# Reading an Antibody Interface, One Substitution at a Time

The surface covered here combines a nonpolar patch with a rim of positive charge. Methionine, alanine, leucine and phenylalanine side chains form the patch, lysines crowd around it, and the strands and loops also offer backbone groups for hydrogen bonding. A binder must therefore satisfy greasy, charged and polar neighbours at once.

The target is Na(+)-translocating NADH-quinone reductase subunit F from Bacteroidota, possibly a single domain of it. The binder is an antibody Fv, with a heavy and a light chain. Every structure here, and every gain, loss or tie, is a computed estimate, not a laboratory measurement.

Target sequence: MNIVGRELEADGFEFMAVNSKPKKNPQFMCLKEKKLHFIVVRNVVYPKNPRAYDTVFMKKMKENAEKFEARAYYAGVGLSNATDQKLPVSLNEDYVVDYDGLIEV

Starting antibody sequence: VH: EVQLVQSGAEVKKPGSSVKVSCKASGGIFSDMIISWVRQAPGQGLEWMGGYFIFSDATNYAQKFQGRVTITADESTSTAYMELSSLRSEDTAVYYCARLVISHGEVDGLVALYLEYWGQGTLVTVSS VL: DIQMTQSPSSLSASVGDRVTITCRASQSISSDLNWYQQKPGKAPKLLIYDASSLQSGVPSRFSGSGSGTDFTLTISSLQPEDFATYYCQQSDSLPWTFGQGTKLEIK

The two are predicted to dock like this:
Amino acid sequence: MNIVGRELEADGFEFMAVNSKPKKNPQFMCLKEKKLHFIVVRNVVYPKNPRAYDTVFMKKMKENAEKFEARAYYAGVGLSNATDQKLPVSLNEDYVVDYDGLIEV
Amino acid sequence: EVQLVQSGAEVKKPGSSVKVSCKASGGIFSDMIISWVRQAPGQGLEWMGGYFIFSDATNYAQKFQGRVTITADESTSTAYMELSSLRSEDTAVYYCARLVISHGEVDGLVALYLEYWGQGTLVTVSS
Amino acid sequence: DIQMTQSPSSLSASVGDRVTITCRASQSISSDLNWYQQKPGKAPKLLIYDASSLQSGVPSRFSGSGSGTDFTLTISSLQPEDFATYYCQQSDSLPWTFGQGTKLEIK
Repeated sequence: MNIVGRELEADGFEFMAVNSKPKKNPQFMCLKEKKLHFIVVRNVVYPKNPRAYDTVFMKKMKENAEKFEARAYYAGVGLSNATDQKLPVSLNEDYVVDYDGLIEV
Repeated sequence: EVQLVQSGAEVKKPGSSVKVSCKASGGIFSDMIISWVRQAPGQGLEWMGGYFIFSDATNYAQKFQGRVTITADESTSTAYMELSSLRSEDTAVYYCARLVISHGEVDGLVALYLEYWGQGTLVTVSS
Repeated sequence: DIQMTQSPSSLSASVGDRVTITCRASQSISSDLNWYQQKPGKAPKLLIYDASSLQSGVPSRFSGSGSGTDFTLTISSLQPEDFATYYCQQSDSLPWTFGQGTKLEIK
């Protein structure tokens, strides 16, 4: 998701690799203050809570990150239809983004 | 110990493509990060891009964006670099190298360096 | 892109000499600087990483120093096998960039 990448750049992260492939994780492997960060990004459609993540999966991601002495993070990006949040989100319609930064796991 | 063995020299015509292989042994391939670096005759070293095998993630130098593709085949422990739309100035030795991420024991700070290098592959582009 | 400028571009020295090669970055790279040695027809070989850390198996006559923009590789007593080209490389930000090289020749 472009919003997470843009905020990371604005916050001074240096990207070592970016992954946009389906079902491949993490989406970002980056450095800040010379520390390695693995960041899993999920788009979460209203009414689901974008700050609630799959704890079993993220524990596994944390274990994988520890192999590289990296810290693991979750970035949940909430999406809703801009006209009516009960309507589906689609490519050609406006949508609202609810993103509140990284959650360390 | 990690060893990287590259495919042999190639002669190519302008406008064509080349695909160089880099076979790894002596480590866990999926944990490797492979960089590609080239060196034109009598010139210095130029980083082209890198590839995280476990996550299938890439980063390419802007200069090569759109012409370079880095891939890997885990079943054969082999990384590949393909460069398209070749020109005479692409004549160079192409190296694969494993990126090492080192962490300071006291401060945890990351150092990044290229420790293991393939022997190089000469690619000559001539009409 | 961060430009890395080495000096001198070449030098002649005798066995036993103390040799100093410098590398300057166009912006601060903290300690994210590596030194490589390359002999003709061979791949580069890592000597020093993170400005001053000596790679395993590299003789102690090699040392590195510096931070920020100015870095130095020193060979305390030159040996016959040290005649080669030396490259610095920054690993602070992508794309990683190398200096133009310093060719060290026998006098």

Residues are numbered sequentially along each chain. In the starting model, heavy F52 and F54 in CDR-H2 cover the nonpolar patch, touching target M16, A17, P26, M29, F38 and F68 between them. Heavy D56 forms a salt bridge with target K21, while light D32 and D50 do the same with target K34. In CDR-H3, heavy V110 pairs backbone to backbone with target K34.

Each step tests substitutions on the parent sequence, meaning the best design so far.

## 1. Heavy L99Y, G108L and V110N

Heavy L99Y, G108L and V110N are made together, and predicted binding is far weaker. The parent sequence stays unchanged. Its heavy V110 rests against target L31, K34 and K35, whereas L99 and G108 make only slight contacts. The variant has no reliably placed interface. Polar asparagine may suit the nonpolar part of V110's surroundings poorly, but the trio doesn't isolate it.

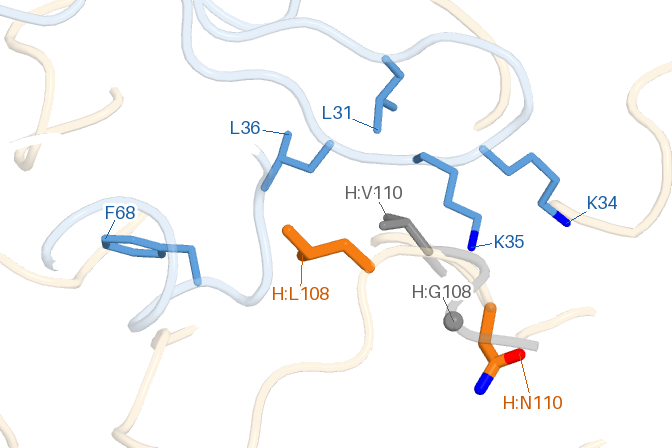
Heavy G108L and V110N laid onto the earlier pose, with old side chains gray, new ones orange and target L31, K34, K35, L36 and F68 blue. Throughout, dashed lines are the polar contacts of just the one model drawn; the text follows the consensus of the predictions, so the two can differ.

## 2. Heavy D31N, V110L and A111D

With heavy D31N, V110L and A111D, the modelled interaction gets weaker, so none is kept. In the parent, D31 lightly meets target F68, V110 makes the contacts described above, and A111 has no lasting target contact. The new arrangement is not resolved with confidence. Leucine is as nonpolar as valine but larger, so size may matter at 110; the contacts can't say which substitution does the harm.

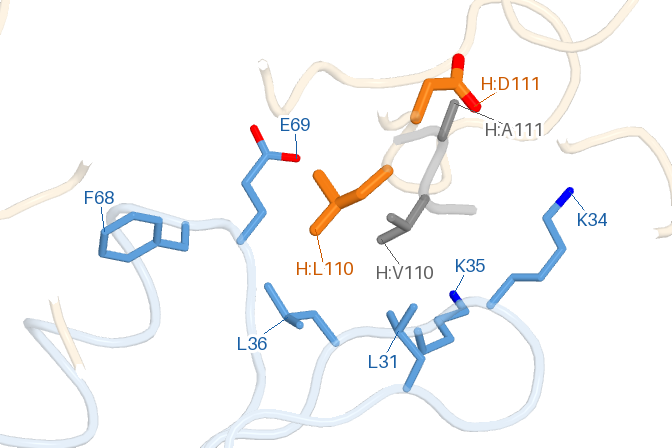
Heavy V110L and A111D laid onto the earlier pose, near target L31, K34, K35, L36, F68 and E69.

## 3. Heavy A57T and L109Q

The pair heavy A57T and L109Q is expected to hurt, and the parent sequence stands. Heavy A57 sits against target N19, and L109 lies along target K34. Neither replacement has a dependable modelled position. Threonine's extra bulk may crowd the small site at 57, though L109Q could equally contribute.

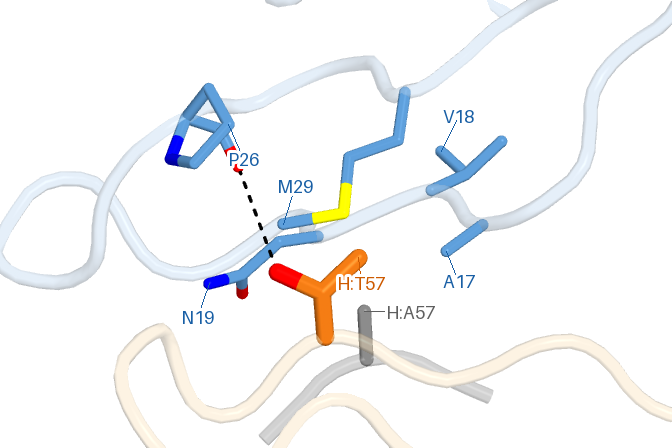
Heavy A57T beside target A17, V18, N19, P26 and M29.

## 4. Heavy F52W

Heavy F52W ranks higher in the computed comparison and joins the parent sequence. Phenylalanine already covers target M16, A17 and M29; tryptophan keeps all three and reaches F38. Elsewhere, heavy I101 loses its packing on target L36 and L112 loses M16. As the only substitution, F52W earns the predicted gain itself, plausibly because its larger aromatic surface covers more of the nonpolar patch.

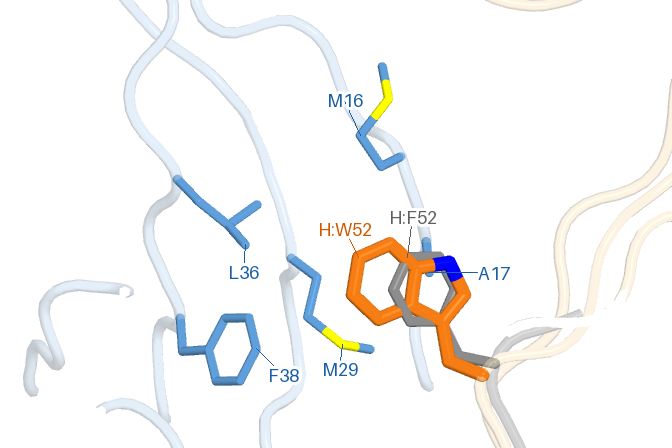
Heavy F52W with target M16, A17, M29, L36 and F38.

## 5. Heavy D31N, W52F and F54Y

Heavy D31N, W52F and F54Y together make predicted binding far weaker, and the parent sequence keeps W52. There, W52 covers target M16, A17, M29 and F38, F54 covers P26, M29, F38 and F68, and D31 lightly meets K67 and F68. The variant's contacts can't be read with confidence. Returning to the smaller phenylalanine at 52 may cost nonpolar coverage, but the other two changes remain possible causes.

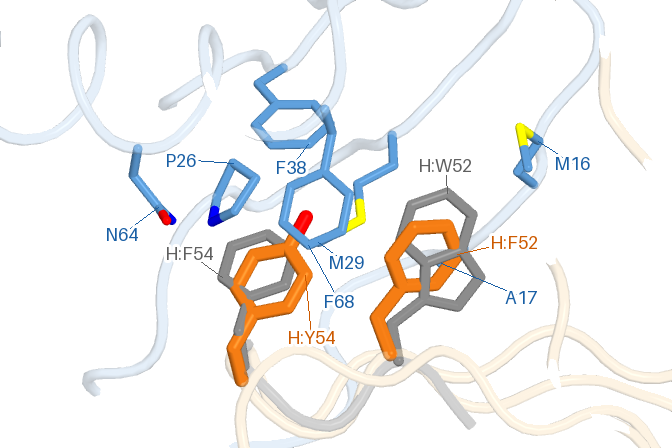
Heavy W52F and F54Y near target M16, A17, P26, M29, F38, N64 and F68.

## 6. Heavy I33A, N59I and H103F

Heavy I33A, N59I and H103F rank far lower by prediction, leaving the parent sequence as it was. Heavy H103 uses its side chain to hydrogen-bond the backbone of target F68 and also rests on E69. I33 grazes F68; N59 lightly meets F15, M16 and A17. No trustworthy placement emerges for the replacements. Phenylalanine's side chain cannot make H103's hydrogen bond, which may explain part of the loss.

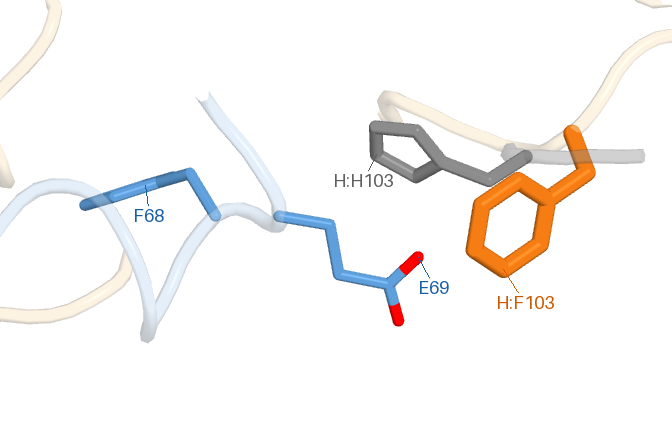
Heavy H103F laid onto the earlier pose, with target F68 and E69.

## 7. Heavy D31V and I33F, light W96V

Heavy D31V and I33F with light W96V are expected to hurt badly; all three are dropped. The parent residues make only light contacts: D31 with target K67 and F68, I33 with F68, and light W96 with M16. The model doesn't settle on a position for the variant. D31V removes a negative charge near a lysine, a possible but unisolated cause.

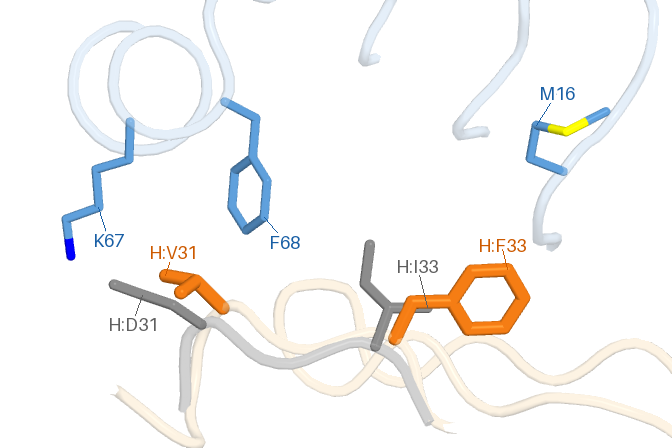
Heavy D31V and I33F laid onto the earlier pose, near target M16, K67 and F68.

## 8. Heavy F54Y, T58A and L109K

For heavy F54Y, T58A and L109K, predicted binding is essentially unchanged, and the parent sequence is retained. Tyrosine at 54 keeps target P26, F38 and F68, loses M29, and gains packing and a hydrogen bond with N64. A58 still lightly meets V18. K109 keeps K34 but loses K35. Heavy W52 gains F68, while heavy V110 loses packing on K34 and light D50 loses its salt bridge there. These gains and losses may offset one another.

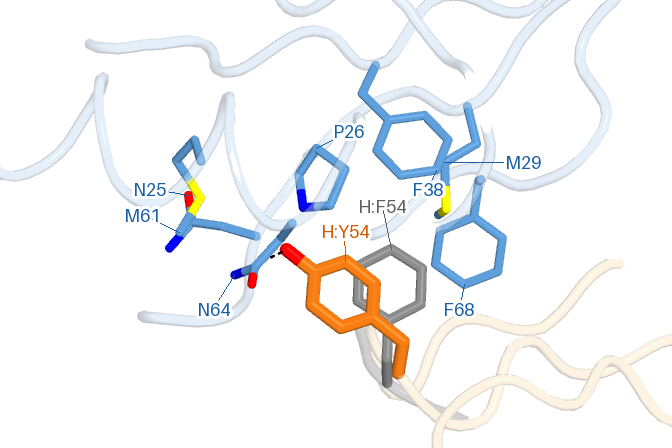
Heavy F54Y with target N25, P26, M29, F38, M61, N64 and F68.

## 9. Heavy Y51Q and L112F, light D50Y

Heavy Y51Q and L112F with light D50Y leave the modelled interaction about level, so the parent sequence is kept. F112 packs more firmly on target M16 and L31. Q51 and light Y50 have no lasting contacts, and D50's salt bridge with K34 disappears. Light D92 now forms one with K34, and heavy D31 forms one with K67. Replacement charge pairs may compensate, although heavy W52 loses M16, S55 loses M29 and D56 loses its backbone hydrogen bond to K21.

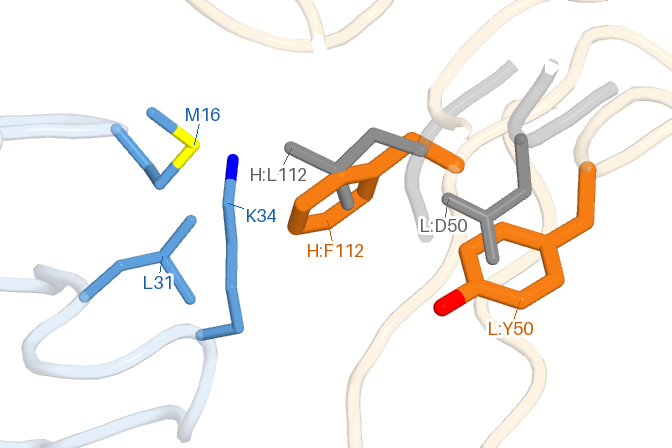
Heavy L112F and light D50Y near target M16, L31 and K34.

## 10. Heavy D107T, light S30D

Heavy D107T with light S30D makes predicted binding stronger, and both enter the parent sequence. Their own contacts explain little: T107 still only grazes target K35, and light D30 has no lasting contact where S30 lightly met K34. Elsewhere, heavy N59's side chain hydrogen-bonds the backbone of V18, I101 packs on L36 and V110 on K35. These shifts may help, but neither substitution can be credited alone.

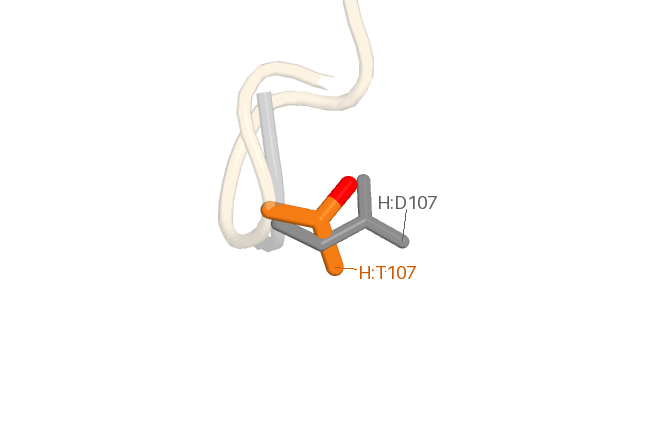
Heavy D107T, with no target residue close enough to be drawn.

## 11. Heavy S55E and A57G, light S93M

Heavy S55E and A57G with light S93M rank far lower by prediction, and the parent sequence remains. Heavy S55 has a backbone hydrogen bond to target N19 and packs on M29; A57 packs on N19, and light S93 grazes E14. The variant lacks a clear binding arrangement. Glutamate may bring an unfavourable charge close to nonpolar M29, but three changes are tangled together.

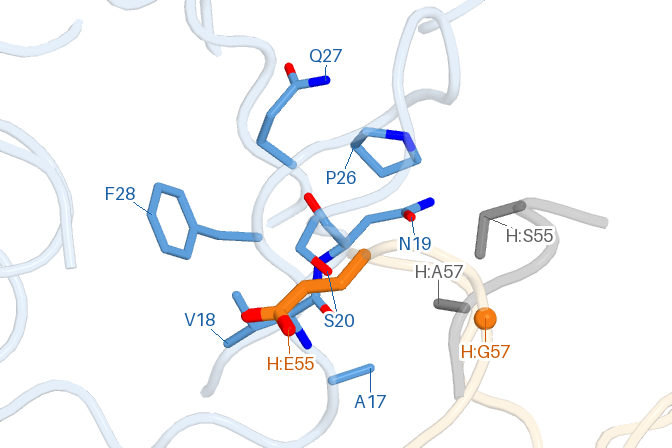
Heavy S55E and A57G laid onto the earlier pose, near target A17, V18, N19, S20, P26, Q27 and F28.

## 12. Heavy S55V, L109W and V110D

The modelled interaction gets far weaker with heavy S55V, L109W and V110D, and none carries forward. The parent uses S55 against target N19 and M29, L109 against K34, and V110 against L31, K34 and K35. Where the new side chains settle is uncertain. Aspartate at 110 may place charge against nonpolar L31, though the other substitutions could also contribute.

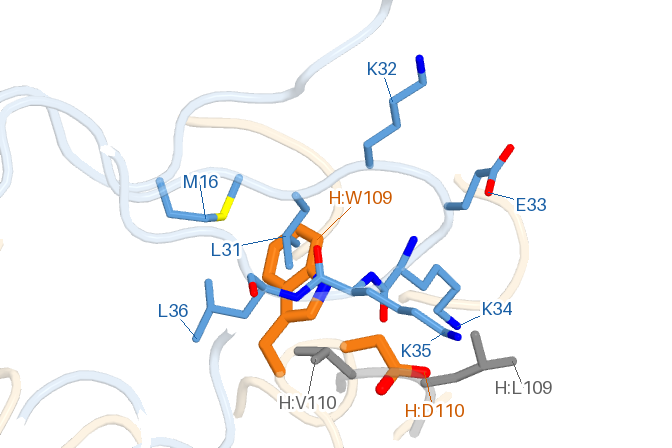
Heavy L109W and V110D laid onto the earlier pose, near target M16, L31, K32, E33, K34, K35 and L36.

## 13. Heavy D56E, L109N and A111I

Heavy D56E, L109N and A111I are expected to help, and all three join the parent sequence. E56 retains packing and a salt bridge with target K24 but loses its contacts with K21. N109 still packs on K34 and adds a hydrogen bond to K35; I111 has no lasting target contact. W52 gains L36 and F68, and F54 gains N64. Against that, N59 loses V18, I101 loses L36 and light S31 loses K34. N109's new polar contact may contribute, but the trio shares the credit.

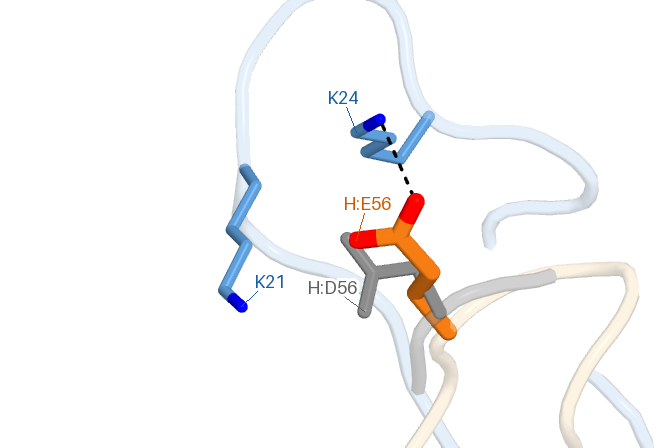
Heavy D56E with target K21 and K24.

## 14. Heavy A57G, T107V and L112M

Heavy A57G, T107V and L112M rank higher in the model and are carried forward together. G57 makes only light contacts with target A17, V18, N19 and M29, where A57 packed on A17 and V18. V107 keeps the backbone hydrogen bond to K35, and M112 stays on M16. E56 regains packing on K21, while I101 and V110 gain L36. W52 loses F68, F54 loses N64 and H103 loses its hydrogen bond to E69. Glycine's small size may ease the fit, but its share is unknown.

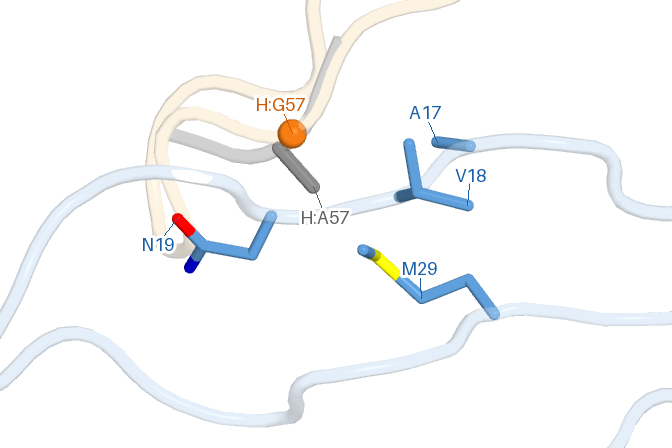
Heavy A57G beside target A17, V18, N19 and M29.

## 15. Heavy N59R, S102G and V110G

Heavy N59R, S102G and V110G make predicted binding far weaker, so the parent sequence holds. Heavy N59's side chain hydrogen-bonds the backbone of target F15, S102 grazes E69, and V110 packs on L36 and E69 while pairing with K34 through backbone. The replacements cannot be placed reliably. Glycine at 110 removes the side chain that did the packing, a plausible contributor.

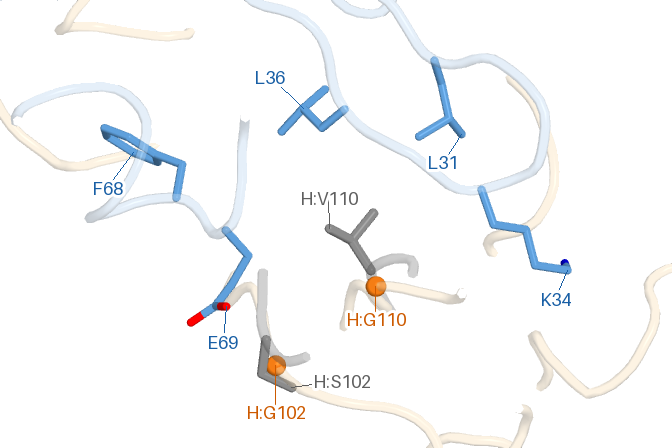
Heavy S102G and V110G laid onto the earlier pose, near target L31, K34, L36, F68 and E69.

## 16. Heavy G57W, T58W and V110I

Heavy G57W, T58W and V110I are expected to hurt badly, and the parent sequence is untouched. Yet W57 packs on target A17, V18, N19, P26, Q27, F28 and M29, and its side chain hydrogen-bonds the backbone of P26. W58 keeps its backbone pairing with V18, and I110 adds L31. Meanwhile W52 trades A17 and L36 for F68, and S55 loses M29. W57's bulk may disturb these neighbours, but the contacts don't explain so large a loss.

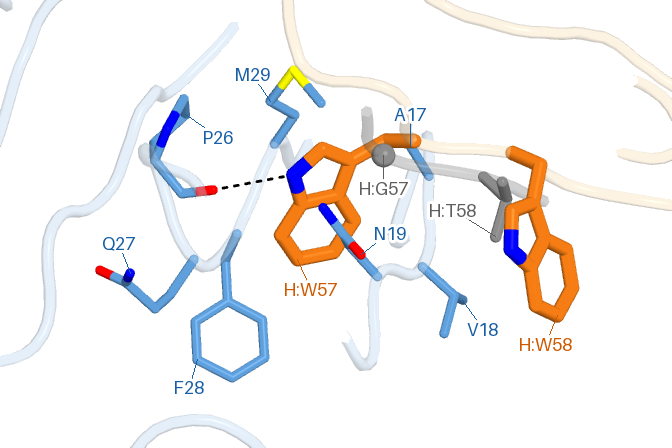
Heavy G57W and T58W near target A17, V18, N19, P26, Q27, F28 and M29.

## 17. Heavy S55E and V110I, light L94V

Heavy S55E and V110I with light L94V rank far lower by prediction, and all are set aside. E55 keeps the backbone hydrogen bond to target N19 and packs on P26, M29 and F38. I110 adds L31, and light V94 preserves L94's contacts with E14 and M16. However, F54 loses F38 and F68, and E56 loses packing on K21. A charged side chain among nonpolar neighbours may be costly at 55, though I110 also changes.

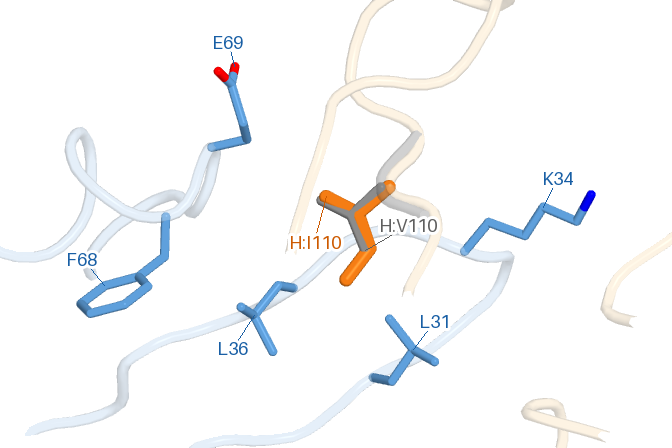
Heavy V110I with target L31, K34, L36, F68 and E69.

## 18. Heavy W52F, G57T and N109D

With heavy W52F, G57T and N109D, the modelled interaction gets far weaker, and the parent sequence stays. F52 keeps target A17 and M29 and gains F68, but loses L36 and F38. T57 packs on V18 and N19, while D109 holds K34 and forms a salt bridge with K35. F54 gains N64, M112 gains L31 and S55 loses M29. The smaller aromatic ring at 52 may reduce useful coverage; the added salt bridge does not offset the predicted loss.

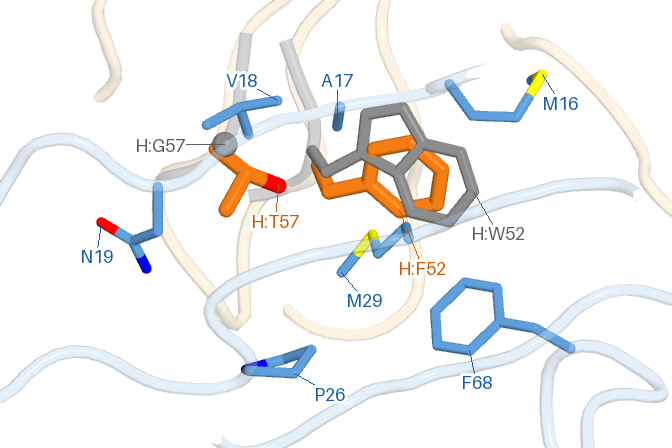
Heavy W52F and G57T near target M16, A17, V18, N19, P26, M29 and F68.

## The best design

The best design is the parent sequence established in step 14, predicted to bind far more strongly than the start. It carries heavy W52, E56, G57, V107, N109, I111 and M112, plus light D30.

Final antibody sequence: VH: EVQLVQSGAEVKKPGSSVKVSCKASGGIFSDMIISWVRQAPGQGLEWMGGYWIFSEGTNYAQKFQGRVTITADESTSTAYMELSSLRSEDTAVYYCARLVISHGEVVGNVIMYLEYWGQGTLVTVSS VL: DIQMTQSPSSLSASVGDRVTITCRASQSIDSDLNWYQQKPGKAPKLLIYDASSLQSGVPSRFSGSGSGTDFTLTISSLQPEDFATYYCQQSDSLPWTFGQGTKLEIK

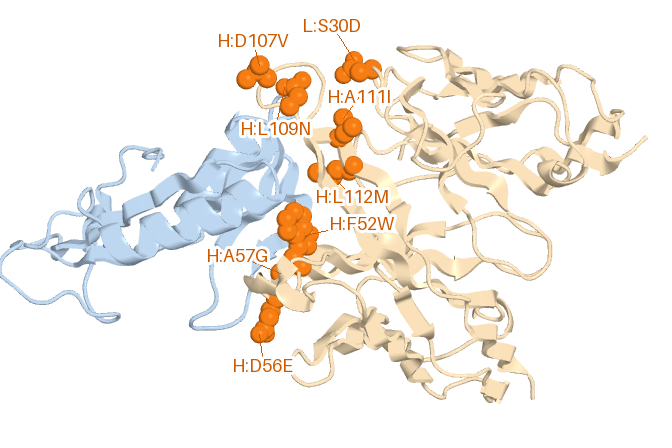
The whole final complex, with target pale blue, binder pale orange and side chains that differ from the start as orange spheres.

## What this target wants from a binder

The predictions favor a broad aromatic side chain at heavy 52, where tryptophan covers target A17, M29, L36 and F38. This is the clearest lesson, because F52W was tested alone. Heavy F54 complements it on P26, M29, F38 and F68; tyrosine there appears in one neutral trio and one losing trio, so its effect is unsettled.

Around that patch, acidic side chains suit the lysines. Heavy E56 engages K21 and K24, heavy D31 engages K67, and light D30, D32 and D92 surround K34. Polar contacts complete the interface: heavy N59 bonds the backbone of F15, and N109 reaches K35.

Heavy 110 favors valine, which combines nonpolar packing with backbone pairing to K34. Asparagine, leucine, aspartate, glycine and isoleucine all appear there only in losing combinations. Heavy 55 favors serine over glutamate or valine, again from mixed tests. At heavy 57, small residues look safest: glycine belongs to one losing trio and one winning trio, while threonine and tryptophan appear only in losses.

The predictions advise against shrinking W52, enlarging residue 57 or placing charge at 55 or 110. They also caution against counting contacts alone, since some crowded interfaces rank far lower. Whether any of these antibodies really binds remains unknown.